Researcher: The target is DnaJ homolog subfamily B member 9.

Target sequence: MANKRDYYEILGIKRNASEKEIKKAFRNLAIKYHPDKNKDPGAEDKFREIATAYDVLSDKEKRKQYDQFGETDNMANKFTNANFQDIFSNFEDIFQMW

Starting minibinder: SLMVEALKQRLYMKLYLRGFKLFQDIIVDRAYKMNDAEARGASDEELDAIDAEFATRMAALKKEYYGTKARIEAIN

Computed backbone of the complex, before any changes:
């Protein structure tokens, strides 16, 4: 899809980023989009987006699969949901990963 | 009944909003502590201890979250 960003773009890092660089990028973005500091209407969606990207890129096996095959259908549905039940399920999917 | 289902929907919304906020709080608090520890030159062992503390907090949040969810689902 033309409007999908890859997980490296979401975290603002290069494809060859080290595990340490991935962690630091995530920490800085999580602080940026925390509701105490960011009142923009899209901040919650951004937080979920960066959390999903981090879940994949911070795990060596998930990252390897992502680098080889790209985003799976399971992962892709987390960002395109438009109603509360889909947003709720998406949060729980992310929450379970953590 | 329609009244019970309306109540459950309000309770699920409240559960989501609180759960997501606490999830964000834990992640951001960890991020601040990790950034500070790295700036001080903390060892990998110290960084792992920070991660273990926040993994414990995340597990506690999950237990509370899913416990509350089960109570909501049991409402007749």
């Amino acid at each position: 899809m033309a409007n999908k960003r890859d997980y490296y773009e979401i975290l603002g890092i290069k494809r060859n980023a080290s595990e340490k660089e991935i962690k630091k990028a995530f920490r800085n973005l999580a602080i940026k989009y925390h509701p105490d500091k960011n009142k923009d209407p899209g901040a919650e969606d951004k937080f979920r987006e960066i959390a999903t990207a981090y879940d994949v890129l911070s795990d060596k096996e998930k990252r390897k699969q992502y680098d080889q095959f790209g985003e799976t259908d399971n992962m892709a549905n987390k960002f395109t949901n438009a109603n509360f039940q889909d947003i709720f399920s998406n949060f729980e999917d992310i929450f379970q990963m953590w | 009944s329609l009244m019970v289902e309306a109540l459950k929907q309000r309770l699920y919304m409240k559960l989501y909003l609180r759960g997501f906020k606490l999830f964000q709080d834990i992640i951001v608090d960890r991020a601040y502590k990790m950034n500070d520890a790295e700036a001080r030159g903390a060892s990998d062992e110290e960084l792992d201890a920070i991660d273990a503390e926040f993994a414990t907090r995340m597990a506690a949040l999950k237990k509370e979250y899913y416990g509350t969810k089960a109570r909501i689902e049991a409402i007749n």

Modeller: Every structure and outcome here comes from computational prediction, and none from measurement.

Researcher: The binder's Phe20, in its first helix, lies against the target's Glu44, Phe47, Arg48 and Phe91. Glutamine in its place would impair recognition. True?

Modeller: True, predicted recognition is severely impaired, with no reliable bound arrangement. A polar amide is probably a poor substitute for a ring beside the target's phenylalanines. The starting design remains the running best.

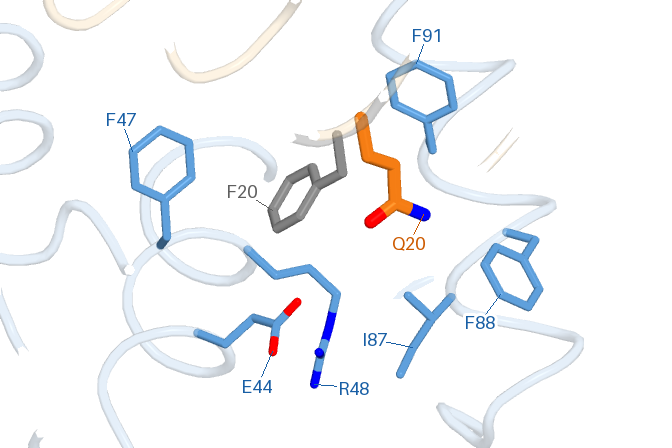
Glutamine in place of binder Phe20 near target Glu44, Phe47, Arg48 and Phe91, with the old side chain gray, the new one orange and target residues blue. Each close-up shows one of several predicted models, with close polar atoms joined by dashes; the text goes by what most predictions agree on, which may be fewer bonds.

Researcher: In the same helix, Phe23 meets the target's Phe91, Ile94, Phe95 and Trp98. With valine there as the only difference, would binding remain the same?

Modeller: Yes, predicted binding is about the same. Valine reaches only Phe91 and Phe95, and a few contacts elsewhere fade, but this smaller hydrophobic group apparently suffices. Phe23 stays.

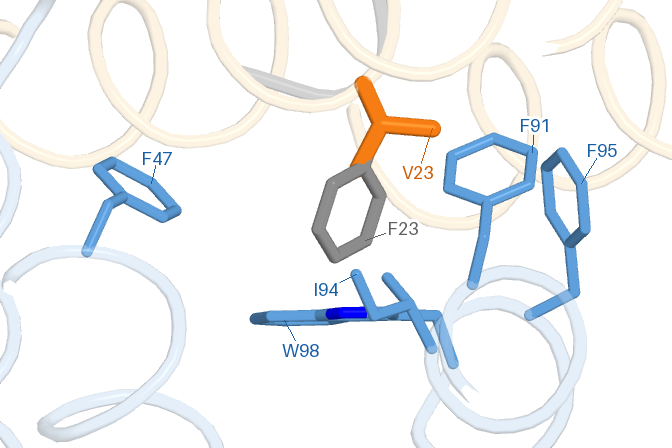
Valine in place of binder Phe23, near target Phe91, Ile94, Phe95 and Trp98.

Researcher: Also in the first helix, Met13 touches the target's Phe84, and Ala31 the target's Arg27 and Ile31. Is the interaction likely to be reinforced by phenylalanine in place of Met13 plus tryptophan in place of Ala31?

Modeller: No, it is predicted to be badly undermined, and the mutant has no dependable placement. Crowding is plausible, especially where alanine sits close to the target, but neither substitution can be blamed individually. Neither is kept.

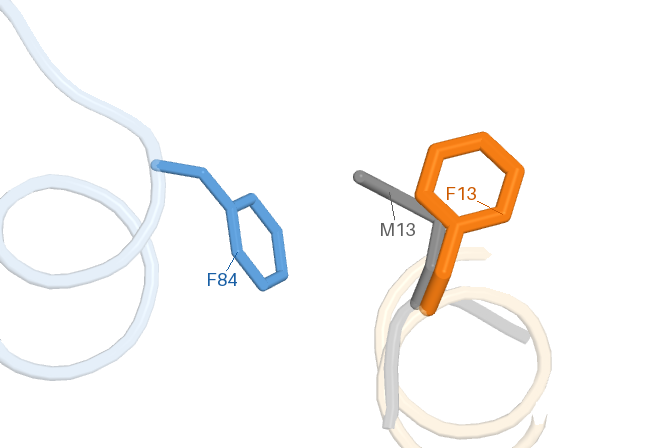
Phenylalanine in place of binder Met13 near target Phe84, with the mutant overlaid on the earlier pose.

Researcher: The binder's Val28 nestles among the target's Ala30, Ile31, His34 and Phe47. How does tryptophan there change affinity?

Modeller: It lowers predicted affinity sharply, leaving no convincing complex. The hollow that holds valine is probably too small for an indole ring, so valine stays.

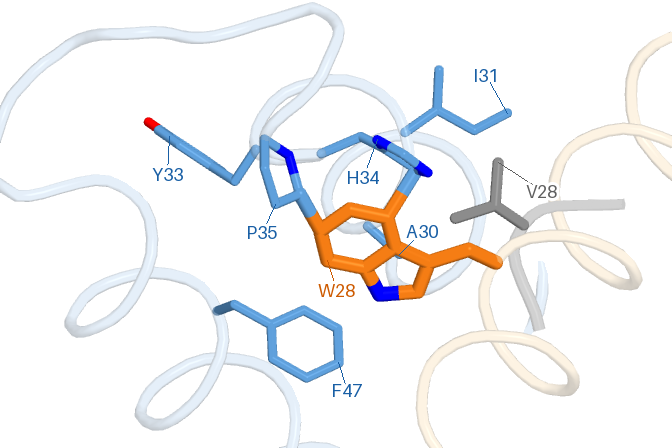
Tryptophan in place of binder Val28, near target Ala30, Ile31, His34 and Phe47.

Researcher: Leu17, in the binder's first helix, has no consistent contact with the target. What is the net effect of arginine there?

Modeller: A net gain in predicted binding, making this mutant the running best. Arginine has no consistent contact either, though its positive charge may favor the target's nearby Glu44.

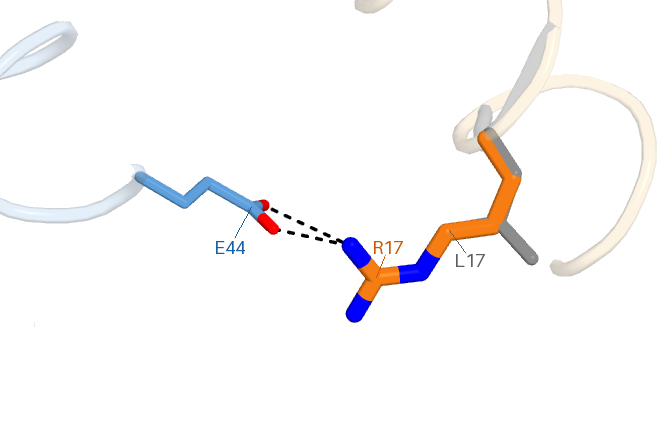
Arginine in place of binder Leu17, with target Glu44.

Researcher: Glu38, late in the binder's first helix, forms a salt bridge with the target's Arg27. Can I order leucine there without worrying about losing binding?

Modeller: No, binding is expected to drop steeply, and the bound geometry becomes uncertain. Leucine cannot pair with arginine, which suggests that the salt bridge helps anchor this end. Glu38 stays.

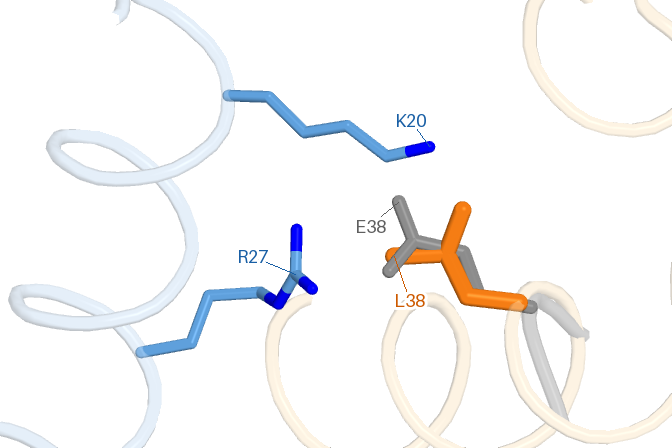
Leucine in place of binder Glu38 near target Lys20 and Arg27, overlaid on the earlier pose.

Researcher: In the binder's second helix, Lys62 rests on the target's Phe95 and Gln96 and hydrogen-bonds to their backbone. Histidine in its place would impair recognition. True?

Modeller: Not true; predicted recognition improves, and His62 joins Arg17 in the running best. Histidine touches both residues, keeps the bond to Phe95 and also reaches the target's Trp98. Its ring may suit these aromatic neighbors, though so modest a change explains little.

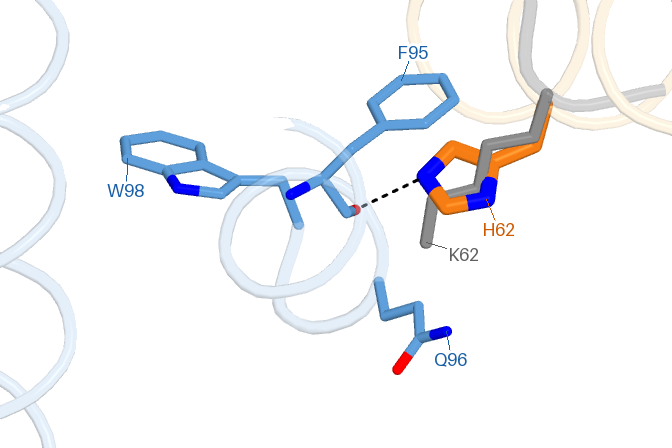
Histidine in place of binder Lys62, near target Phe95, Gln96 and Trp98.

Researcher: The binder's Tyr16 hydrogen-bonds to the target's Glu44 and Arg48 and lies against Phe84, Ile87, Phe88 and Phe91, while neighboring Arg17 has no lasting contact. With aspartate in place of Tyr16 and phenylalanine in place of Arg17, would binding remain the same?

Modeller: No, predicted binding decreases greatly. Asp16 touches only Phe84, Phe17 finds no regular partner, and the binder's Met13, Lys21 and Phe23 lose contacts. A carboxylate probably suits this hydrophobic patch poorly, but removing the arginine may also contribute. Both substitutions are dropped.

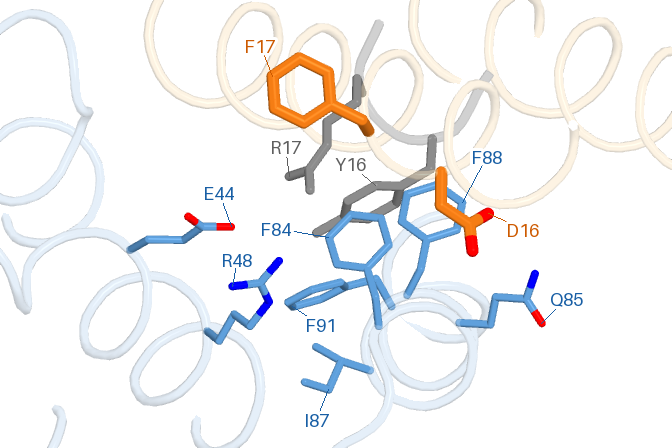
Aspartate and phenylalanine in place of binder Tyr16 and Arg17, near target Glu44, Arg48, Phe84, Phe88 and Phe91.

Researcher: Is the interaction likely to be reinforced by aspartate alone in place of the binder's Arg17, which has no fixed partner?

Modeller: No, it is likely undermined in the prediction, so arginine stays. Aspartate also has no fixed partner, and the binder's His62 loses touch with the target's Trp98. Repulsion from the target's Glu44 would fit the earlier gain with arginine.

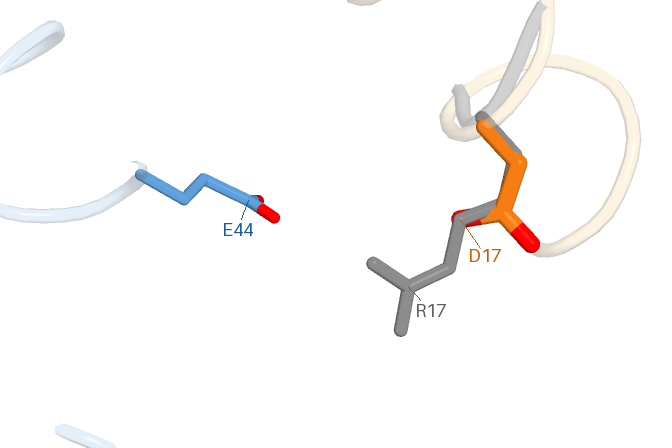
Aspartate in place of binder Arg17, with target Glu44.

Researcher: How does valine in place of the binder's Tyr16, which spans the target's Glu44, Arg48 and the patch around Phe88, change affinity?

Modeller: It lowers predicted affinity, and tyrosine stays. Valine still touches the target's Phe88 and Phe91 but loses Phe84, Ile87 and both hydrogen bonds, while the binder's Met13 moves from Phe84 to Phe88. The site seems to reward tyrosine's reach and hydroxyl as well as hydrophobicity.

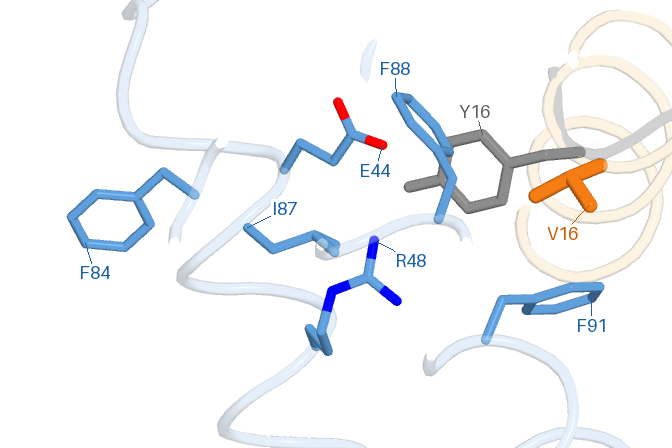
Valine in place of binder Tyr16, near target Glu44, Arg48, Phe84, Ile87, Phe88 and Phe91.

Researcher: With His62 now in the binder, what is the net effect of leucine in place of Glu38, the salt-bridge partner of the target's Arg27?

Modeller: A large net loss in predicted binding, again without a trustworthy complex. The repeat supports a need for negative charge beside this basic stretch of the target. Glu38 is retained.

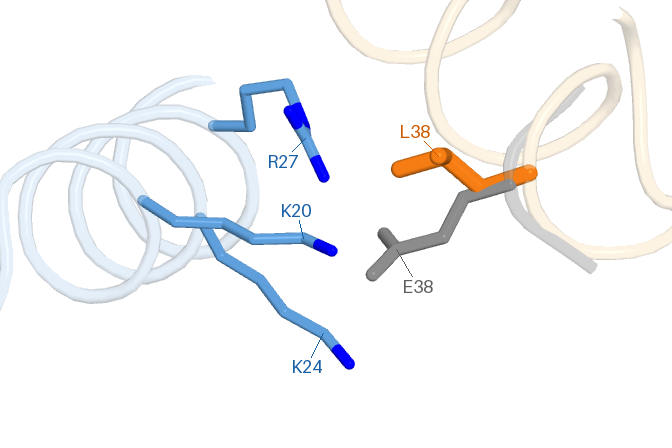
Leucine in place of binder Glu38 near target Lys20, Lys24 and Arg27, overlaid on the earlier pose.

Researcher: Tyr65, in the binder's second helix, leans on the target's Phe91, Glu92 and Phe95 and hydrogen-bonds to Glu92. Can I order valine there without risking binding?

Modeller: No, binding is expected to drop, so Tyr65 stays. Valine makes no persistent contact, probably because it is too short. The binder's Tyr16 also loses its bond to Glu44, and His62 its bond to Phe95 and its contact with Trp98.

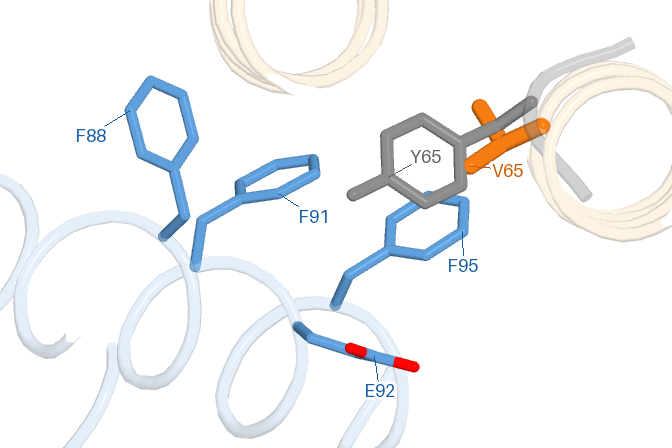
Valine in place of binder Tyr65, near target Phe88, Phe91, Glu92 and Phe95.

Researcher: Tyr12, in the binder's first helix, only grazes the target's Phe84 and Phe88. Phenylalanine in its place would impair recognition. True?

Modeller: True, predicted recognition is impaired, and tyrosine stays. Phenylalanine brushes just Phe88, and the binder's His62 slips off the target's Trp98. These contacts do not clearly explain why the hydroxyl matters.

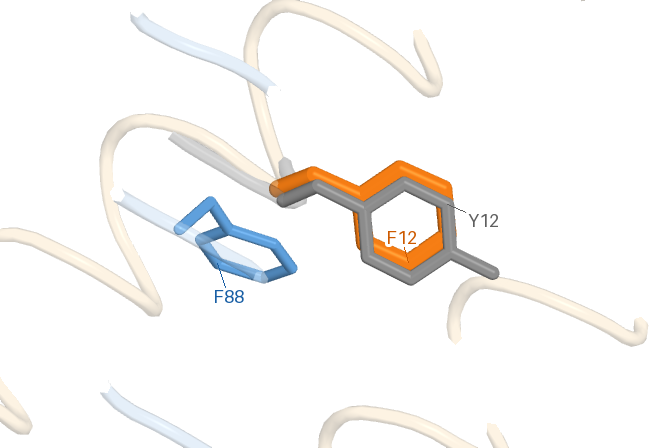
Phenylalanine in place of binder Tyr12, with target Phe88.

Researcher: The binder's Tyr32, also in the first helix, covers the target's Ile31. With arginine there as the only difference, would binding remain the same?

Modeller: No, predicted binding decreases markedly. Arginine still touches Ile31 but brings positive charge close to the target's Lys37, so repulsion is a likely cause. The binder's His62 again loses Trp98. Tyr32 stays.

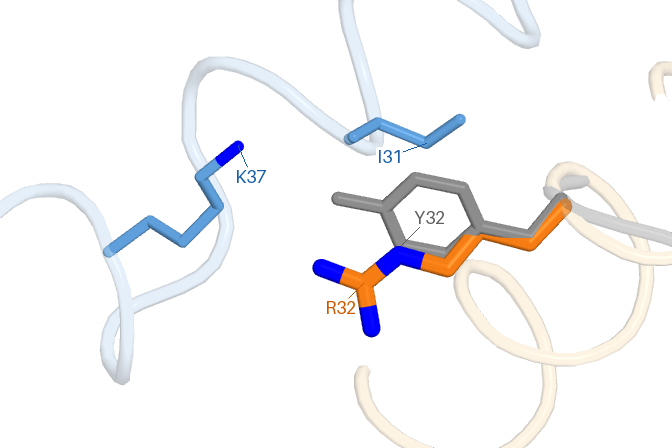
Arginine in place of binder Tyr32 near target Ile31 and Lys37, with the old binder overlaid on the new pose.

Researcher: Is the interaction likely to be reinforced by proline in place of the binder's Arg17, still without a regular target contact?

Modeller: No, the prediction has it undermined, and Arg17 remains. Proline touches the target's Phe88, but the adjacent binder Tyr16 loses Phe84 and its bonds to Glu44 and Arg48. Besides removing the charge, proline probably distorts the helix that positions this tyrosine.

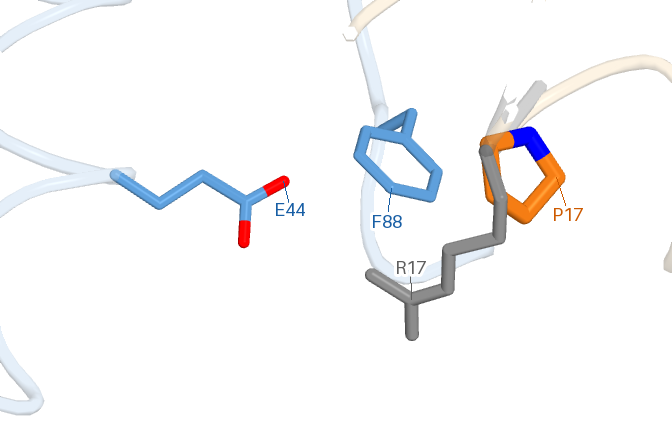
Proline in place of binder Arg17, near target Glu44 and Phe88.

Researcher: In the binder's first helix, Lys21 touches the target's Pro35 and pairs with Asp36, while Arg30 has no stable contact. How does arginine in place of Lys21 plus asparagine in place of Arg30 change affinity?

Modeller: It raises predicted affinity, and both enter the running best. Arg21 keeps lysine's contacts, and Asn30 makes no stable one. The binder's Phe23 gains the target's Phe47, its Asn35 bonds to the target's Lys24, and its Asp25 no longer crowds the like-charged Asp36, although His62 loses Trp98. A subtly better fit may be responsible, but neither substitution can be credited alone.

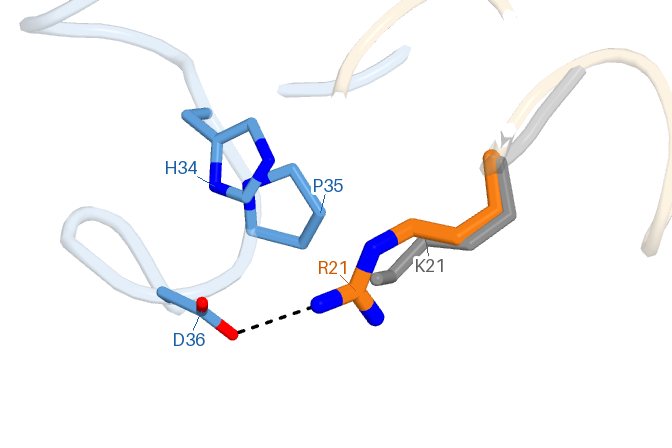
Arginine in place of binder Lys21, near target His34, Pro35 and Asp36.

Researcher: The binder's Phe20 meets the target's Glu44, Phe47, Arg48 and Phe91, and its Phe23 now meets Phe47, Phe91, Phe95 and Trp98. What is the net effect of valine in place of Phe20 plus tyrosine in place of Phe23?

Modeller: A net loss in predicted binding, so neither is kept. The binder shifts, with Val20 touching only Phe91 and Tyr23 moving to the target's Phe84, Ile87 and Phe88. The binder's Asp51 gains a salt bridge to the target's Lys23, but Tyr16 loses its hydrogen bonds and Ile27 loses Trp98. The original rings may hold the helix in register, though their roles cannot be separated here.

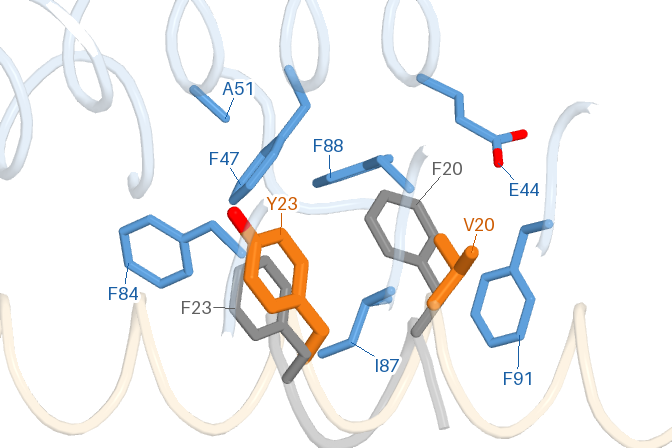
Valine and tyrosine in place of binder Phe20 and Phe23, near target Phe47, Phe84, Ile87, Phe88 and Phe91.

Researcher: The binder's His62 touches the target's Phe95 and Gln96 and bonds to the Phe95 backbone. Can I order lysine there without worrying about losing binding?

Modeller: Yes, predicted binding holds about steady, though His62 stays in the running best. Lysine touches Phe95, Gln96 and Trp98 and bonds to the Gln96 backbone instead. Histidine's earlier advantage may therefore depend on the surrounding sequence.

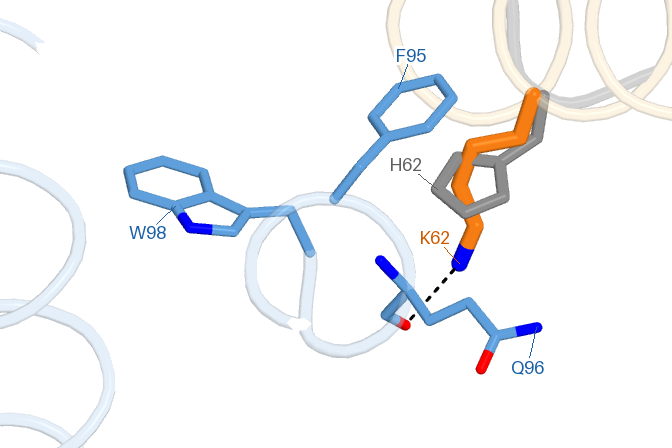
Lysine in place of binder His62, near target Phe95, Gln96 and Trp98.

Researcher: Phe54, in the binder's second helix, sits against the target's Trp98. Methionine in its place would impair recognition. True?

Modeller: Not true; predicted recognition improves, and this mutant becomes the running best. Methionine keeps the Trp98 contact and the binder's His62 regains it, while its Met58 loses Phe95 and its Lys69 packs less against Glu92. A flexible side chain may let the tryptophan settle more comfortably.

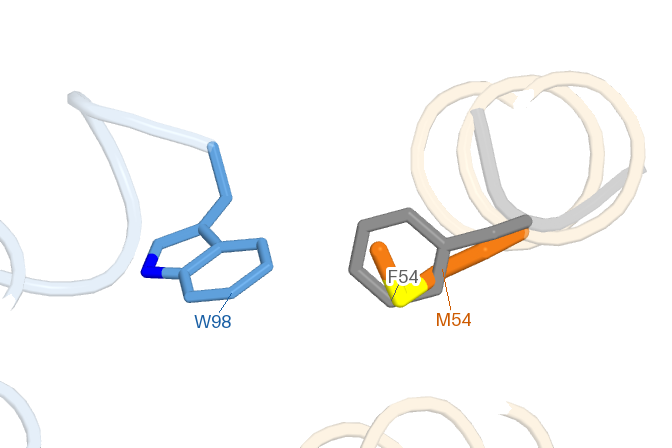
Methionine in place of binder Phe54, with target Trp98.

Researcher: Which design is best overall?

Modeller: That last mutant, carrying Arg17, Arg21, Asn30, Met54 and His62. It is predicted to bind far better than the start, with a confidently modelled interface in which Arg17 now forms a salt bridge with the target's Glu44.

Final sequence: SLMVEALKQRLYMKLYRRGFRLFQDIIVDNAYKMNDAEARGASDEELDAIDAEMATRMAALHKEYYGTKARIEAIN

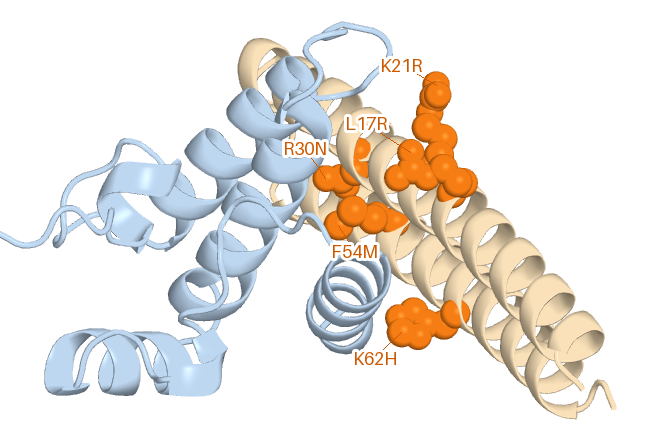
The final complex, with the target pale blue, the binder pale orange and side chains that differ from the start as orange spheres.

Researcher: What does this target want from a binder?

Modeller: The predictions favor aromatic side chains against its phenylalanine-rich surface. The binder's Tyr16 and Tyr65 combine packing with hydrogen bonds, Phe20 sits by the target's Phe47 and Phe91, and tyrosine beats phenylalanine at binder position 12. Position 23 tolerates a smaller hydrophobic residue. Near the target's Trp98, methionine is favored at binder position 54, and histidine or lysine serves at 62.

Around that core they favor complementary charges: the binder's Glu38 facing the target's Lys24 and Arg27, Arg17 facing Glu44, and a basic residue at binder position 21 facing Asp36. They disfavor tryptophan at binder position 28, glutamine at 20, valine at 16 or 65, aspartate or proline at 17, leucine at 38, and arginine at 32 beside the target's Lys37.